The target is a phage tail assembly chaperone protein (E, or 41 or 14) from Desulfovibrio, possibly a single domain of it.

Target sequence: MPITVDGKFMFGLERDGVFHKDFTLRVPTLEEMENALEEAGPDASLARIARYKWAQCMTRLGSIPAEKINADLLADLPAYDYGALESAEADLLKKLASASAAPSTPSA

The starting design is a helical minibinder of 86 residues: SRERVAELREQLRMAREYRARAREIIEALREALAAVRRMPSGPIVRRVRHQLEKALEFKEEGLEQLNALVVVLKQRLREAEEEAAQ

Predicted complex (target, then binder):
């Protein structure tokens, strides 16, 4: 699924003195939501579940290698930046809804 | 330098944006919680109510933190602008 959004953290995730602020999210799959629920646990907060979901569908975070983007990494994000992920997800859903509702090219 | 001023301005813009969205989400959570509180009590309703209350507490705490951050960023920006003007 090529639908993605770019977002930017206010402070970003720090690694070795570098703050990684730019990220990209794609639409999570049903299986990724299931994985997030299982990994977060049966009594997990919505915020914890969301972190596990976002970790699976974040395709870029600054220059961090994509294979190192996981829920433990995102746990180190400054709390102030949680809103950036929420905003990006809202934009992603708007893109998905528009793409899904787009009219077909008319036939002559 | 000018780069510090520009960075603080961008941080302040984003903090205000996230604050505005947090207020929208809090309003929606309060409406949902009010609706759930009018439902007959039962184990499913109590669990939904509990989760909504936890989500609201998290968002309200986050909003309080963003409000405080905006105050700090405004002060830092004023100081940086004064230094750059000298």
């Amino acid at each position: 699924m090529p639908i993605t959004v770019d977002g930017k953290f206010m402070f970003g995730l720090e690694r070795d003195g570098v703050f990684h602020k730019d990220f990209t999210l794609r639409v999570p799959t049903l299986e990724e939501m299931e994985n997030a629920l299982e990994e977060a646990g049966p009594d997990a907060s919505l915020a914890r579940i969301a972190r596990y979901k976002w970790a699976q569908c974040m395709t870029r975070l600054g220059s961090i290698p994509a294979e190192k983007i996981n829920a433990d990494l995102l746990a180190d994000l400054p709390a102030y930046d949680y809103g950036a992920l929420e905003s990006a997800e809202a934009d992603l859903l708007k893109k998905l809804a528009s793409a899904s509702a787009a009219p077909s090219t008319p036939s002559a | 330098s000018r780069e510090r001023v520009a960075e603080l301005r961008e941080q302040l813009r984003m903090a205000r944006e996230y604050r505005a969205r947090a207020r929208e989400i809090i309003e929606a959570l309060r409406e949902a919680l009010a609706a759930v509180r009018r439902m007959p009590s039962g184990p499913i309703v109590r669990r939904v109510r509990h989760q909504l209350e936890k989500a609201l507490e998290f968002k309200e705490e986050g909003l309080e933190q963003l409000n405080a951050l905006v105050v700090v960023l405004k002060q830092r920006l004023r100081e940086a602008e004064e230094e750059a003007a000298q």

The site brings together three stretches of the target: a strand and loop carrying Lys8, Met10 and Phe11, a loop and helix from Asp43 to Ala47, and a helical run from Ala79 to Ser87. All structures and binding effects described here are computed, not measured. Each mutant is made from, and compared with, the best design so far, called the template.

## Mutant 1: positions 18, 14 and 65

What happens with M14G+Y18F+Q65M, which alters both binder helices?

Result: The mutant is predicted to bind worse and is set aside. In the template, Met14 and Tyr18 lie against target Met10, Tyr18 hydrogen bonds to the backbone of target Lys8, and Gln65 meets target Tyr80. Losing a side chain and a hydroxyl could loosen this patch, but the mutant cannot be placed reliably on the target, and no single replacement can be blamed.

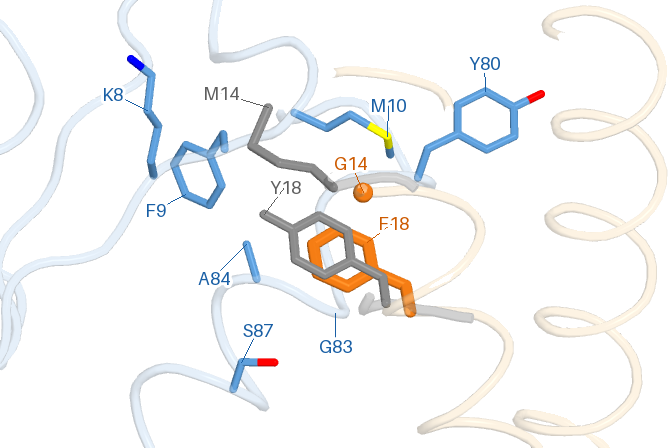
Y18F and M14G near target Lys8, Met10 and Tyr80, with old side chains gray, new ones orange and target residues blue. Each close-up shows one of several predicted models, with close polar atoms joined by dashes; the text goes by what most predictions agree on, which may be fewer bonds.

## Mutant 2: position 68

Does removing a methyl group from helix 2 with A68G matter?

Result: Predicted binding is about the same, so the template stays. Neither alanine nor glycine keeps a lasting contact with the target.

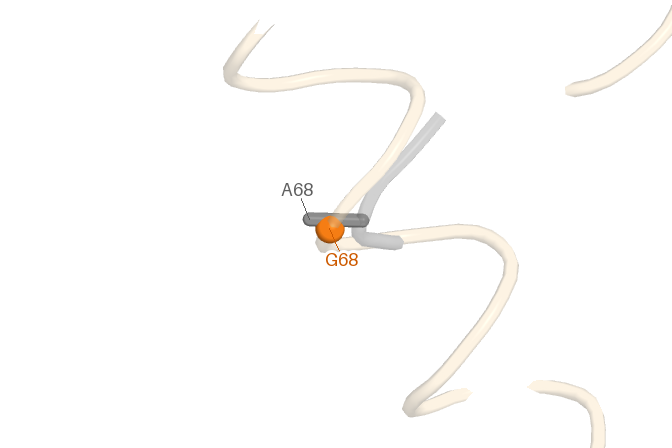
A68G, with no target residue close enough to draw.

## Mutant 3: position 21

How does R21Q, which takes a positive charge off helix 1, fare?

Result: There is little change in predicted binding, and Arg21 is retained. Both side chains touch and hydrogen bond to target Ser87. Glutamine removes a like charge near target Lys94, to no evident benefit.

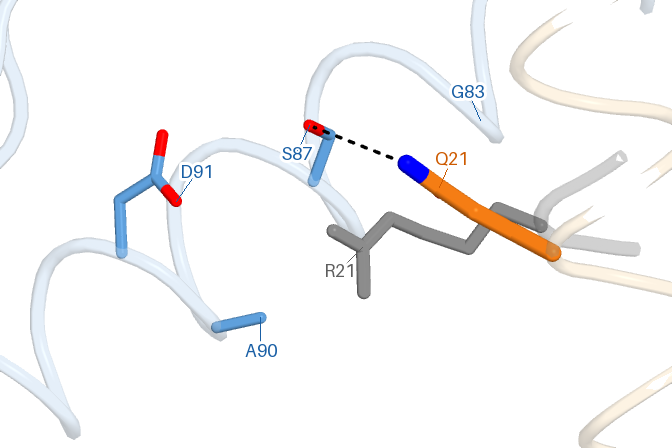
R21Q beside target Gly83, Ser87, Ala90 and Asp91.

## Mutant 4: position 69

What does L69Y do by putting an aromatic ring on helix 2?

Result: This mutant is predicted to bind far worse and is dropped. Binder Leu69 nestles among target Met10, Phe11 and Tyr80. Tyrosine may be too bulky for that hydrophobic spot, although there is no trustworthy model of the mutant complex to show it.

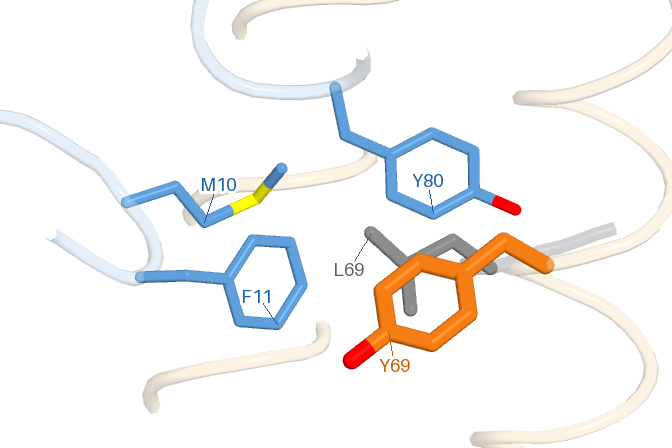
L69Y among target Met10, Phe11 and Tyr80.

## Mutant 5: position 18

What about Y18W, exchanging one aromatic residue for another on helix 1?

Result: The design is predicted to bind better and becomes the template. Tryptophan gives up tyrosine's hydrogen bond to the backbone of target Lys8, but still covers target Met10, Gly83 and Ala84 and also reaches Asp81. Its broader ring system probably repays the lost bond by burying more surface. Target Met10 also gains binder Leu73 as a neighbor while losing binder Ala15.

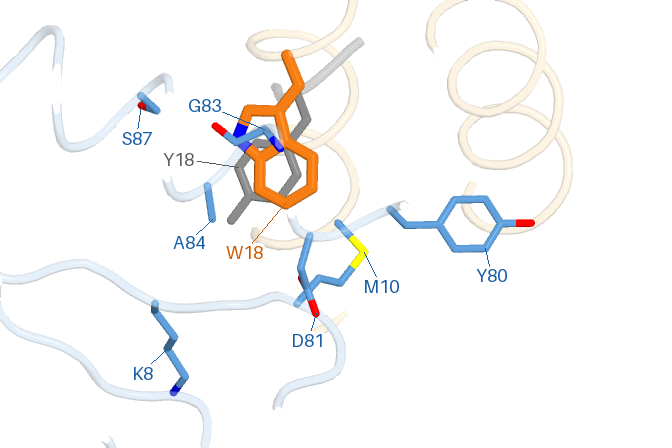
Y18W with target Lys8, Met10, Asp81, Gly83 and Ala84.

## Mutant 6: position 66

How does helix 2 respond to a tyrosine from L66Y?

Result: Better binding is predicted, and the replacement is carried forward. Leucine had no steady partner, whereas tyrosine rests against target Tyr80 and hydrogen bonds to the target backbone at Tyr80 and Gly83. A long ring tipped with a hydroxyl seems well suited to reaching those backbone groups. Elsewhere, binder Arg21 meets target Glu86, and binder Leu69 slips off target Phe11.

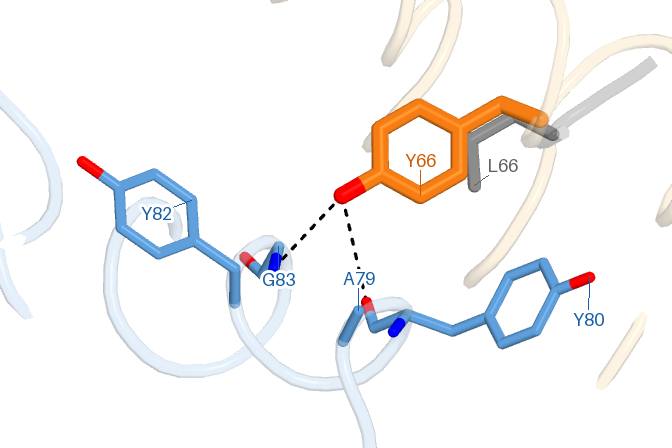
L66Y next to target Ala79, Tyr80, Tyr82 and Gly83.

## Mutant 7: positions 25, 29 and 62

What comes of I25K+L29Y+G62L, with two replacements on helix 1 and one on helix 2?

Result: The combination is predicted to bind better, and all three enter the template. Binder Leu62 leans on target Tyr82, where glycine offered no side chain. Binder Tyr29 newly grazes target Leu46, while Lys25 loses isoleucine's faint touch on target Glu86. Binder Lys54 picks up target Ser45, and Leu69 regains target Phe11. Hydrophobic filling at position 62 is a plausible explanation, but it is not tested alone.

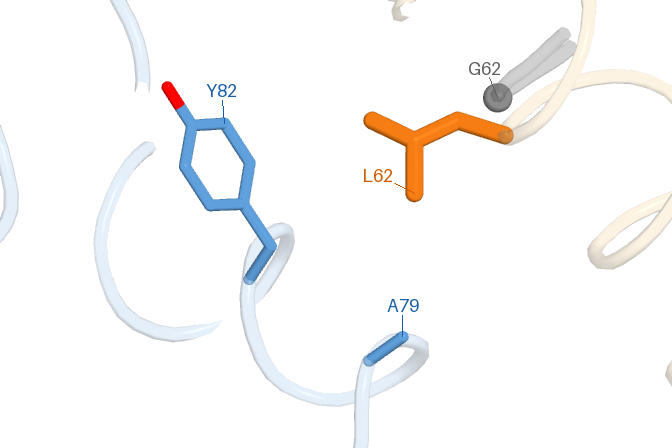
G62L facing target Ala79 and Tyr82.

## Mutant 8: positions 18, 59 and 66

What if W18Q+K59F+Y66L removes two aromatic residues and introduces another?

Result: Predicted binding is far worse, so the template holds. Binder Gln18 keeps contact with target Gly83 and a hydrogen bond to Ser87, but lacks tryptophan's broad coverage. Binder Leu66 loses tyrosine's backbone bonds and only brushes target Met10. Binder Phe59 lies against target Tyr82 and Glu86, whose salt bridge passes from binder Lys59 to Lys25. The new contacts apparently cannot offset the combined losses.

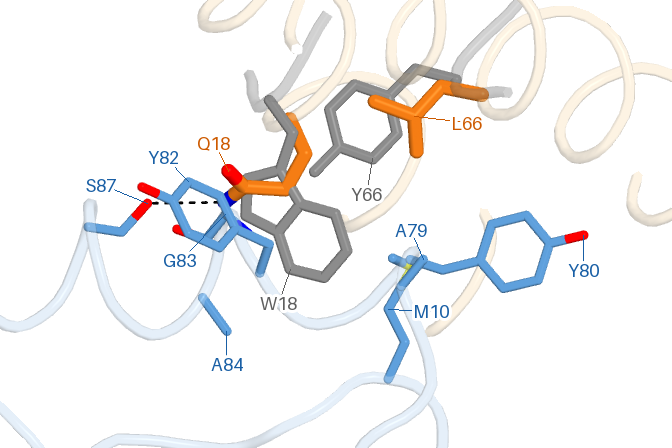
W18Q and Y66L near target Met10, Tyr80, Gly83 and Ser87.

## Mutant 9: position 66

What is the effect of Y66E, which introduces an acidic side chain?

Result: The mutant is predicted to bind far worse, and Tyr66 stays. Glutamate just skims target Gly83, without the backbone hydrogen bonds. Target Tyr80 loses contact with this position and with binder Trp18 and Leu69, suggesting that a charge fits poorly in this hydrophobic cluster.

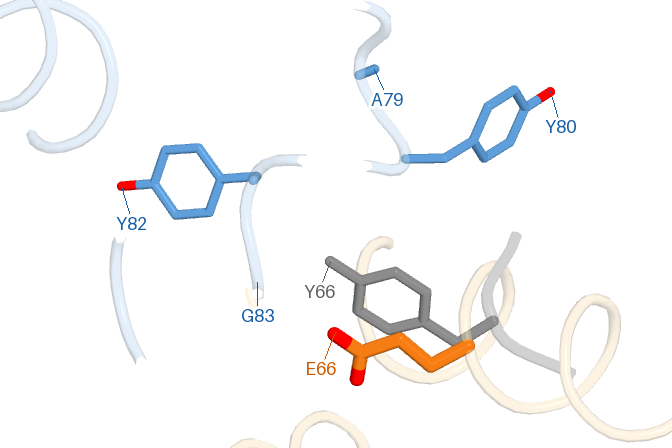
Y66E beside target Ala79, Tyr80, Tyr82 and Gly83.

## Mutant 10: position 71

Does V71P, a proline in helix 2, make a difference?

Result: Binding is predicted to be essentially unchanged, and valine is kept. Neither residue engages the target steadily. Proline often disturbs helices, and the contacts do not explain why it is tolerated here.

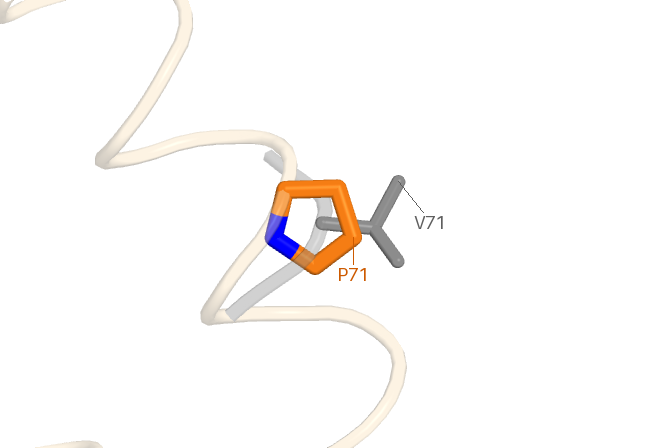
V71P, with no target residue near enough to show.

## Mutant 11: position 60

What follows when E60Q neutralizes an acid on helix 2?

Result: The mutant is predicted to bind about as well as the template, which remains in place. Neither side chain has a regular target partner, so the charge probably matters little.

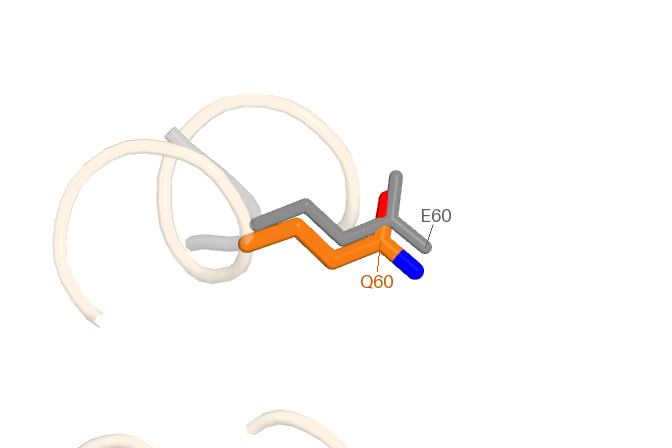
E60Q, with no target residue within drawing distance.

## Mutant 12: position 69

How does L69Y behave in the present template?

Result: It is again predicted to bind far worse and is discarded. Tyrosine keeps target Met10 and Phe11 but loses Tyr80. Binder Trp18 also parts from target Tyr80, Leu73 from target Met10, and Arg21 loses its hydrogen bond to target Ser87. The ring may be wedging the surfaces apart.

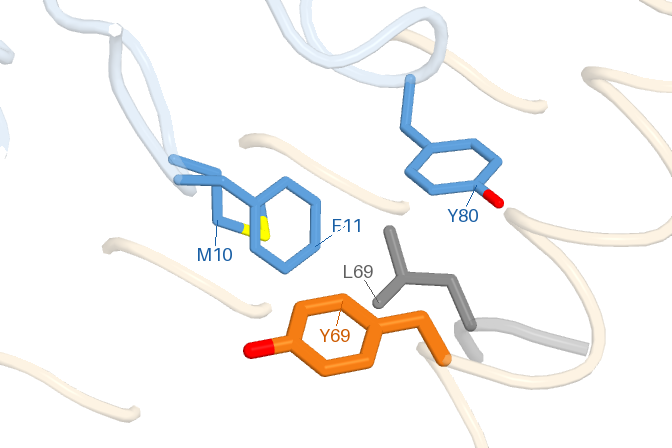
L69Y alongside target Met10, Phe11 and Tyr80.

## Mutant 13: position 58

What does F58V change by placing a small branched residue on helix 2?

Result: Worse binding is predicted, so Phe58 remains. Its ring spans target Ala47 and Tyr82, while valine only grazes Ser45 and Ala47 and appears too short to reach Tyr82. Binder Lys54 also loses its packing against target Ser45.

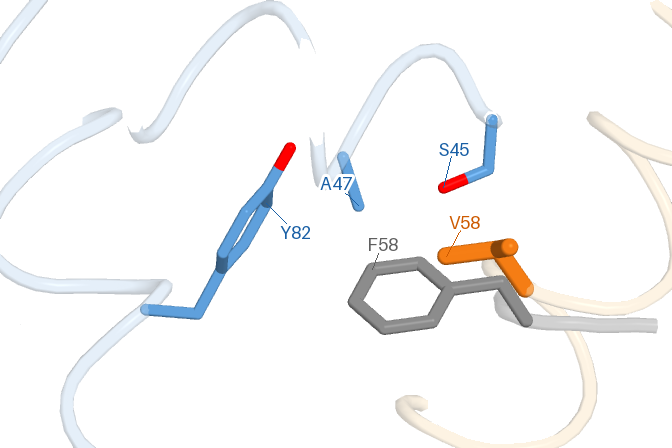
F58V near target Ser45, Ala47 and Tyr82.

## Mutant 14: positions 59, 65 and 86

How does K59H+Q65M+Q86L, changing helix 2 and the binder's tail, turn out?

Result: This mutant is predicted to bind better and takes over as the template. Binder Met65 keeps glutamine's contact with target Tyr80 and adds Ala79, a sensible match for a nonpolar chain. Binder His59 scarcely reaches target Glu86, which now forms its salt bridge with binder Lys25. Target Asp43 gains a hydrogen bond from binder His50 and a salt bridge from binder Lys54. The tail position stays free of steady contacts, and the gain belongs to the set as a whole.

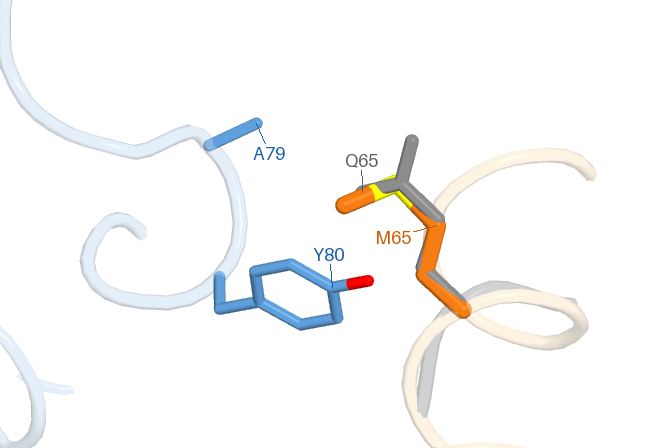
Q65M against target Ala79 and Tyr80.

## Mutant 15: positions 17, 51 and 58

What happens when E17L+Q51L+F58M brings in three nonpolar chains?

Result: The design is predicted to bind worse and is not kept. Leucine side chains cannot form the hydrogen bonds that binder Glu17 made to target Ser87, or that binder Gln51 made to target Asp43 and the Ala44 backbone. Binder Met58 still reaches target Ala47 and Tyr82. Among other shifts, binder Arg21 loses its salt bridge to target Glu86. The polar losses may be responsible, though losing the ring could also contribute.

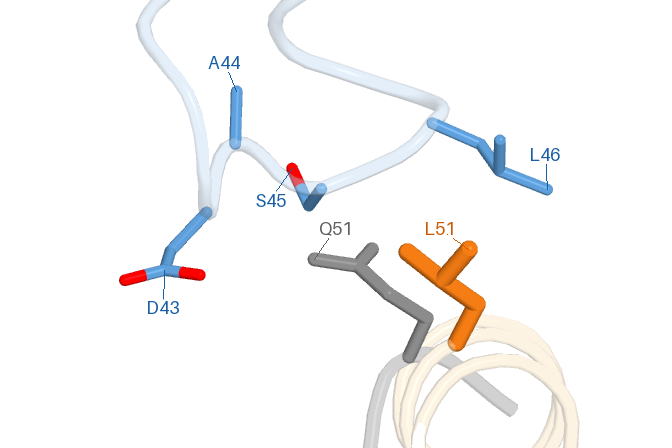
Q51L by target Asp43, Ala44, Ser45 and Leu46.

## Mutant 16: positions 18, 21 and 66

Where does W18Q+R21M+Y66L, spanning both helices, lead?

Result: The prediction is far worse binding, and the template is unchanged. Binder Gln18 hydrogen bonds to target Ser87 and the Ala84 backbone but no longer covers Met10, Tyr80 or Asp81. Binder Met21 touches target Glu86 and Ser87 without arginine's polar bonds, and Leu66 only skims target Met10 and Tyr80. Lost burial and lost polar pairing probably add up.

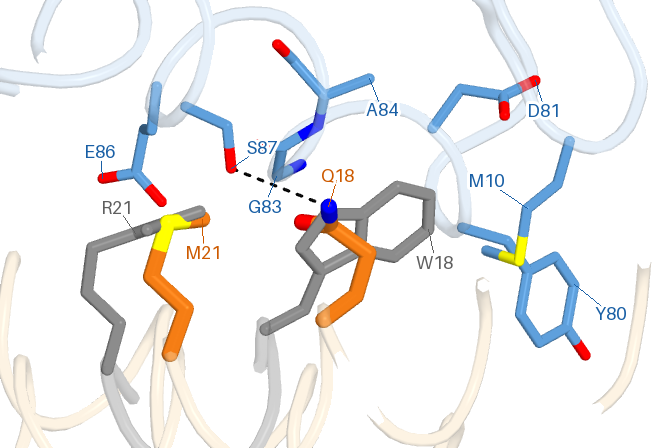
W18Q and R21M with target Met10, Gly83, Ala84, Glu86 and Ser87.

## Mutant 17: positions 18, 58 and 65

What do glycine, valine and leucine bring in W18G+F58V+M65L?

Result: Together they are predicted to bind far worse, and none is adopted. The binder loses the ring covering target Met10 and Gly83, the ring against target Tyr82, and the methionine beside target Ala79. No dependable bound arrangement emerges, so lost packing is only a likely cause.

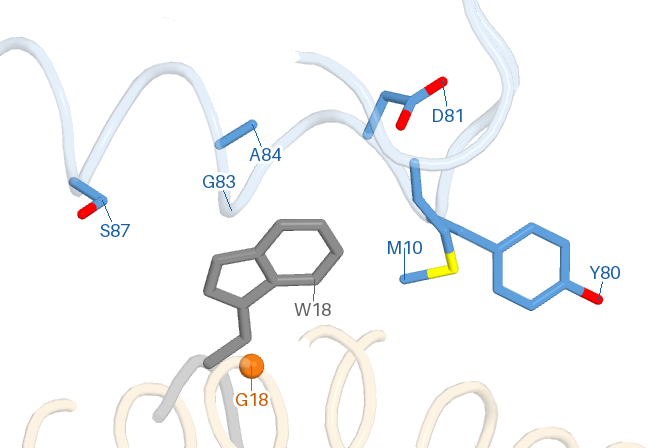
W18G opposite target Met10, Tyr80, Asp81, Gly83, Ala84 and Ser87.

## Mutant 18: position 66

How does a compact hydrophobic residue do in Y66V?

Result: This mutant is predicted to bind worse, so tyrosine is retained. Valine makes no lasting target contact, presumably because it lacks both the reach and the hydroxyl. Binder Trp18 also loses its hydrogen bond to target Ser87, and Arg21 its polar bonds to target Gly83 and Glu86.

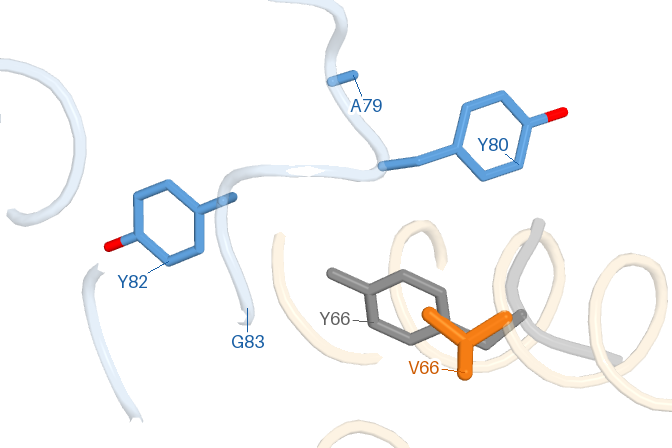
Y66V near target Ala79, Tyr80, Tyr82 and Gly83.

## Mutant 19: position 69

What does L69W do with tryptophan's double ring on helix 2?

Result: Far worse binding is predicted, and Leu69 stays. Like tyrosine, tryptophan touches target Met10 and Phe11 but misses Tyr80. Binder Trp18 loses target Tyr80 too, along with its hydrogen bonds to Gly83 and Ser87. Despite new contacts elsewhere, a large ring here seems to unseat its neighbors.

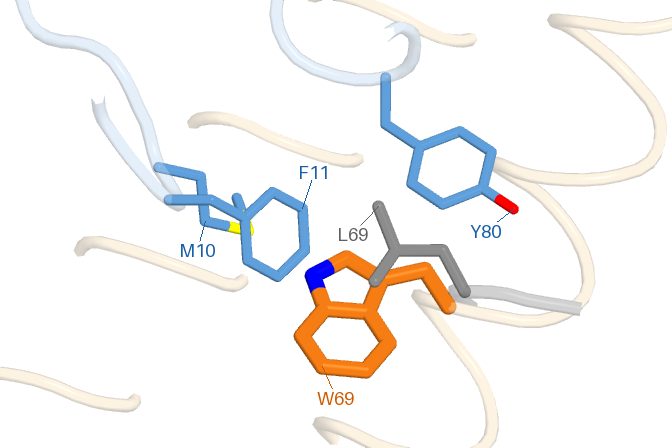
L69W amid target Met10, Phe11 and Tyr80.

## The final design

Mutant 14 is the best overall. It carries Y18W+I25K+L29Y+K59H+G62L+Q65M+L66Y+Q86L and is predicted to bind far better than the starting design, with a confidently modelled interface.

Final sequence: SRERVAELREQLRMAREWRARAREKIEAYREALAAVRRMPSGPIVRRVRHQLEKALEFHEELLEMYNALVVVLKQRLREAEEEAAL

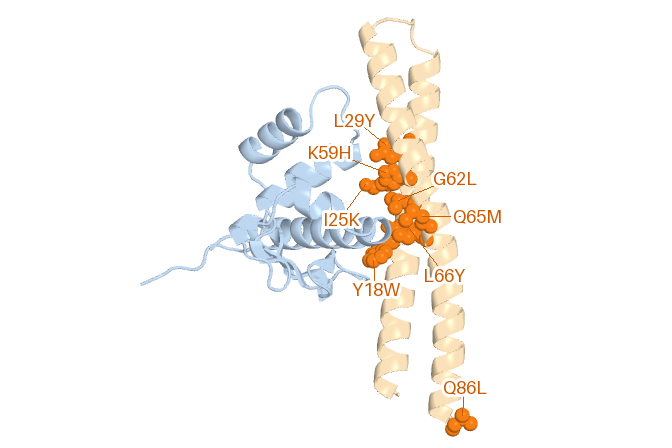
The final complex, with the target pale blue, the binder pale orange and side chains that differ from the start as orange spheres.

## What this target wants

The predictions favor a hydrophobic core around target Met10, Tyr80 and Gly83. On the binder, that means a broad tryptophan at 18, a tyrosine at 66 that reaches the target backbone, and a leucine at 69 that fits between target Met10, Phe11 and Tyr80. Phenylalanine at 58 extends the interface to target Ala47 and Tyr82. Binder Leu62 and Met65 add nonpolar contact, though each arrives with other replacements.

Around this core, the favored design pairs binder Glu17, Arg21 and Lys25 with the target's Glu86 and Ser87 patch, and binder His50, Gln51 and Lys54 with target Asp43. Their individual value is less certain, since R21Q changes little in the starting design. The replacements tried at binder positions 60, 68 and 71 make little predicted difference.

The predictions argue against large rings at 69, short or acidic side chains at 66, valine at 58, and combinations that remove the ring at 18.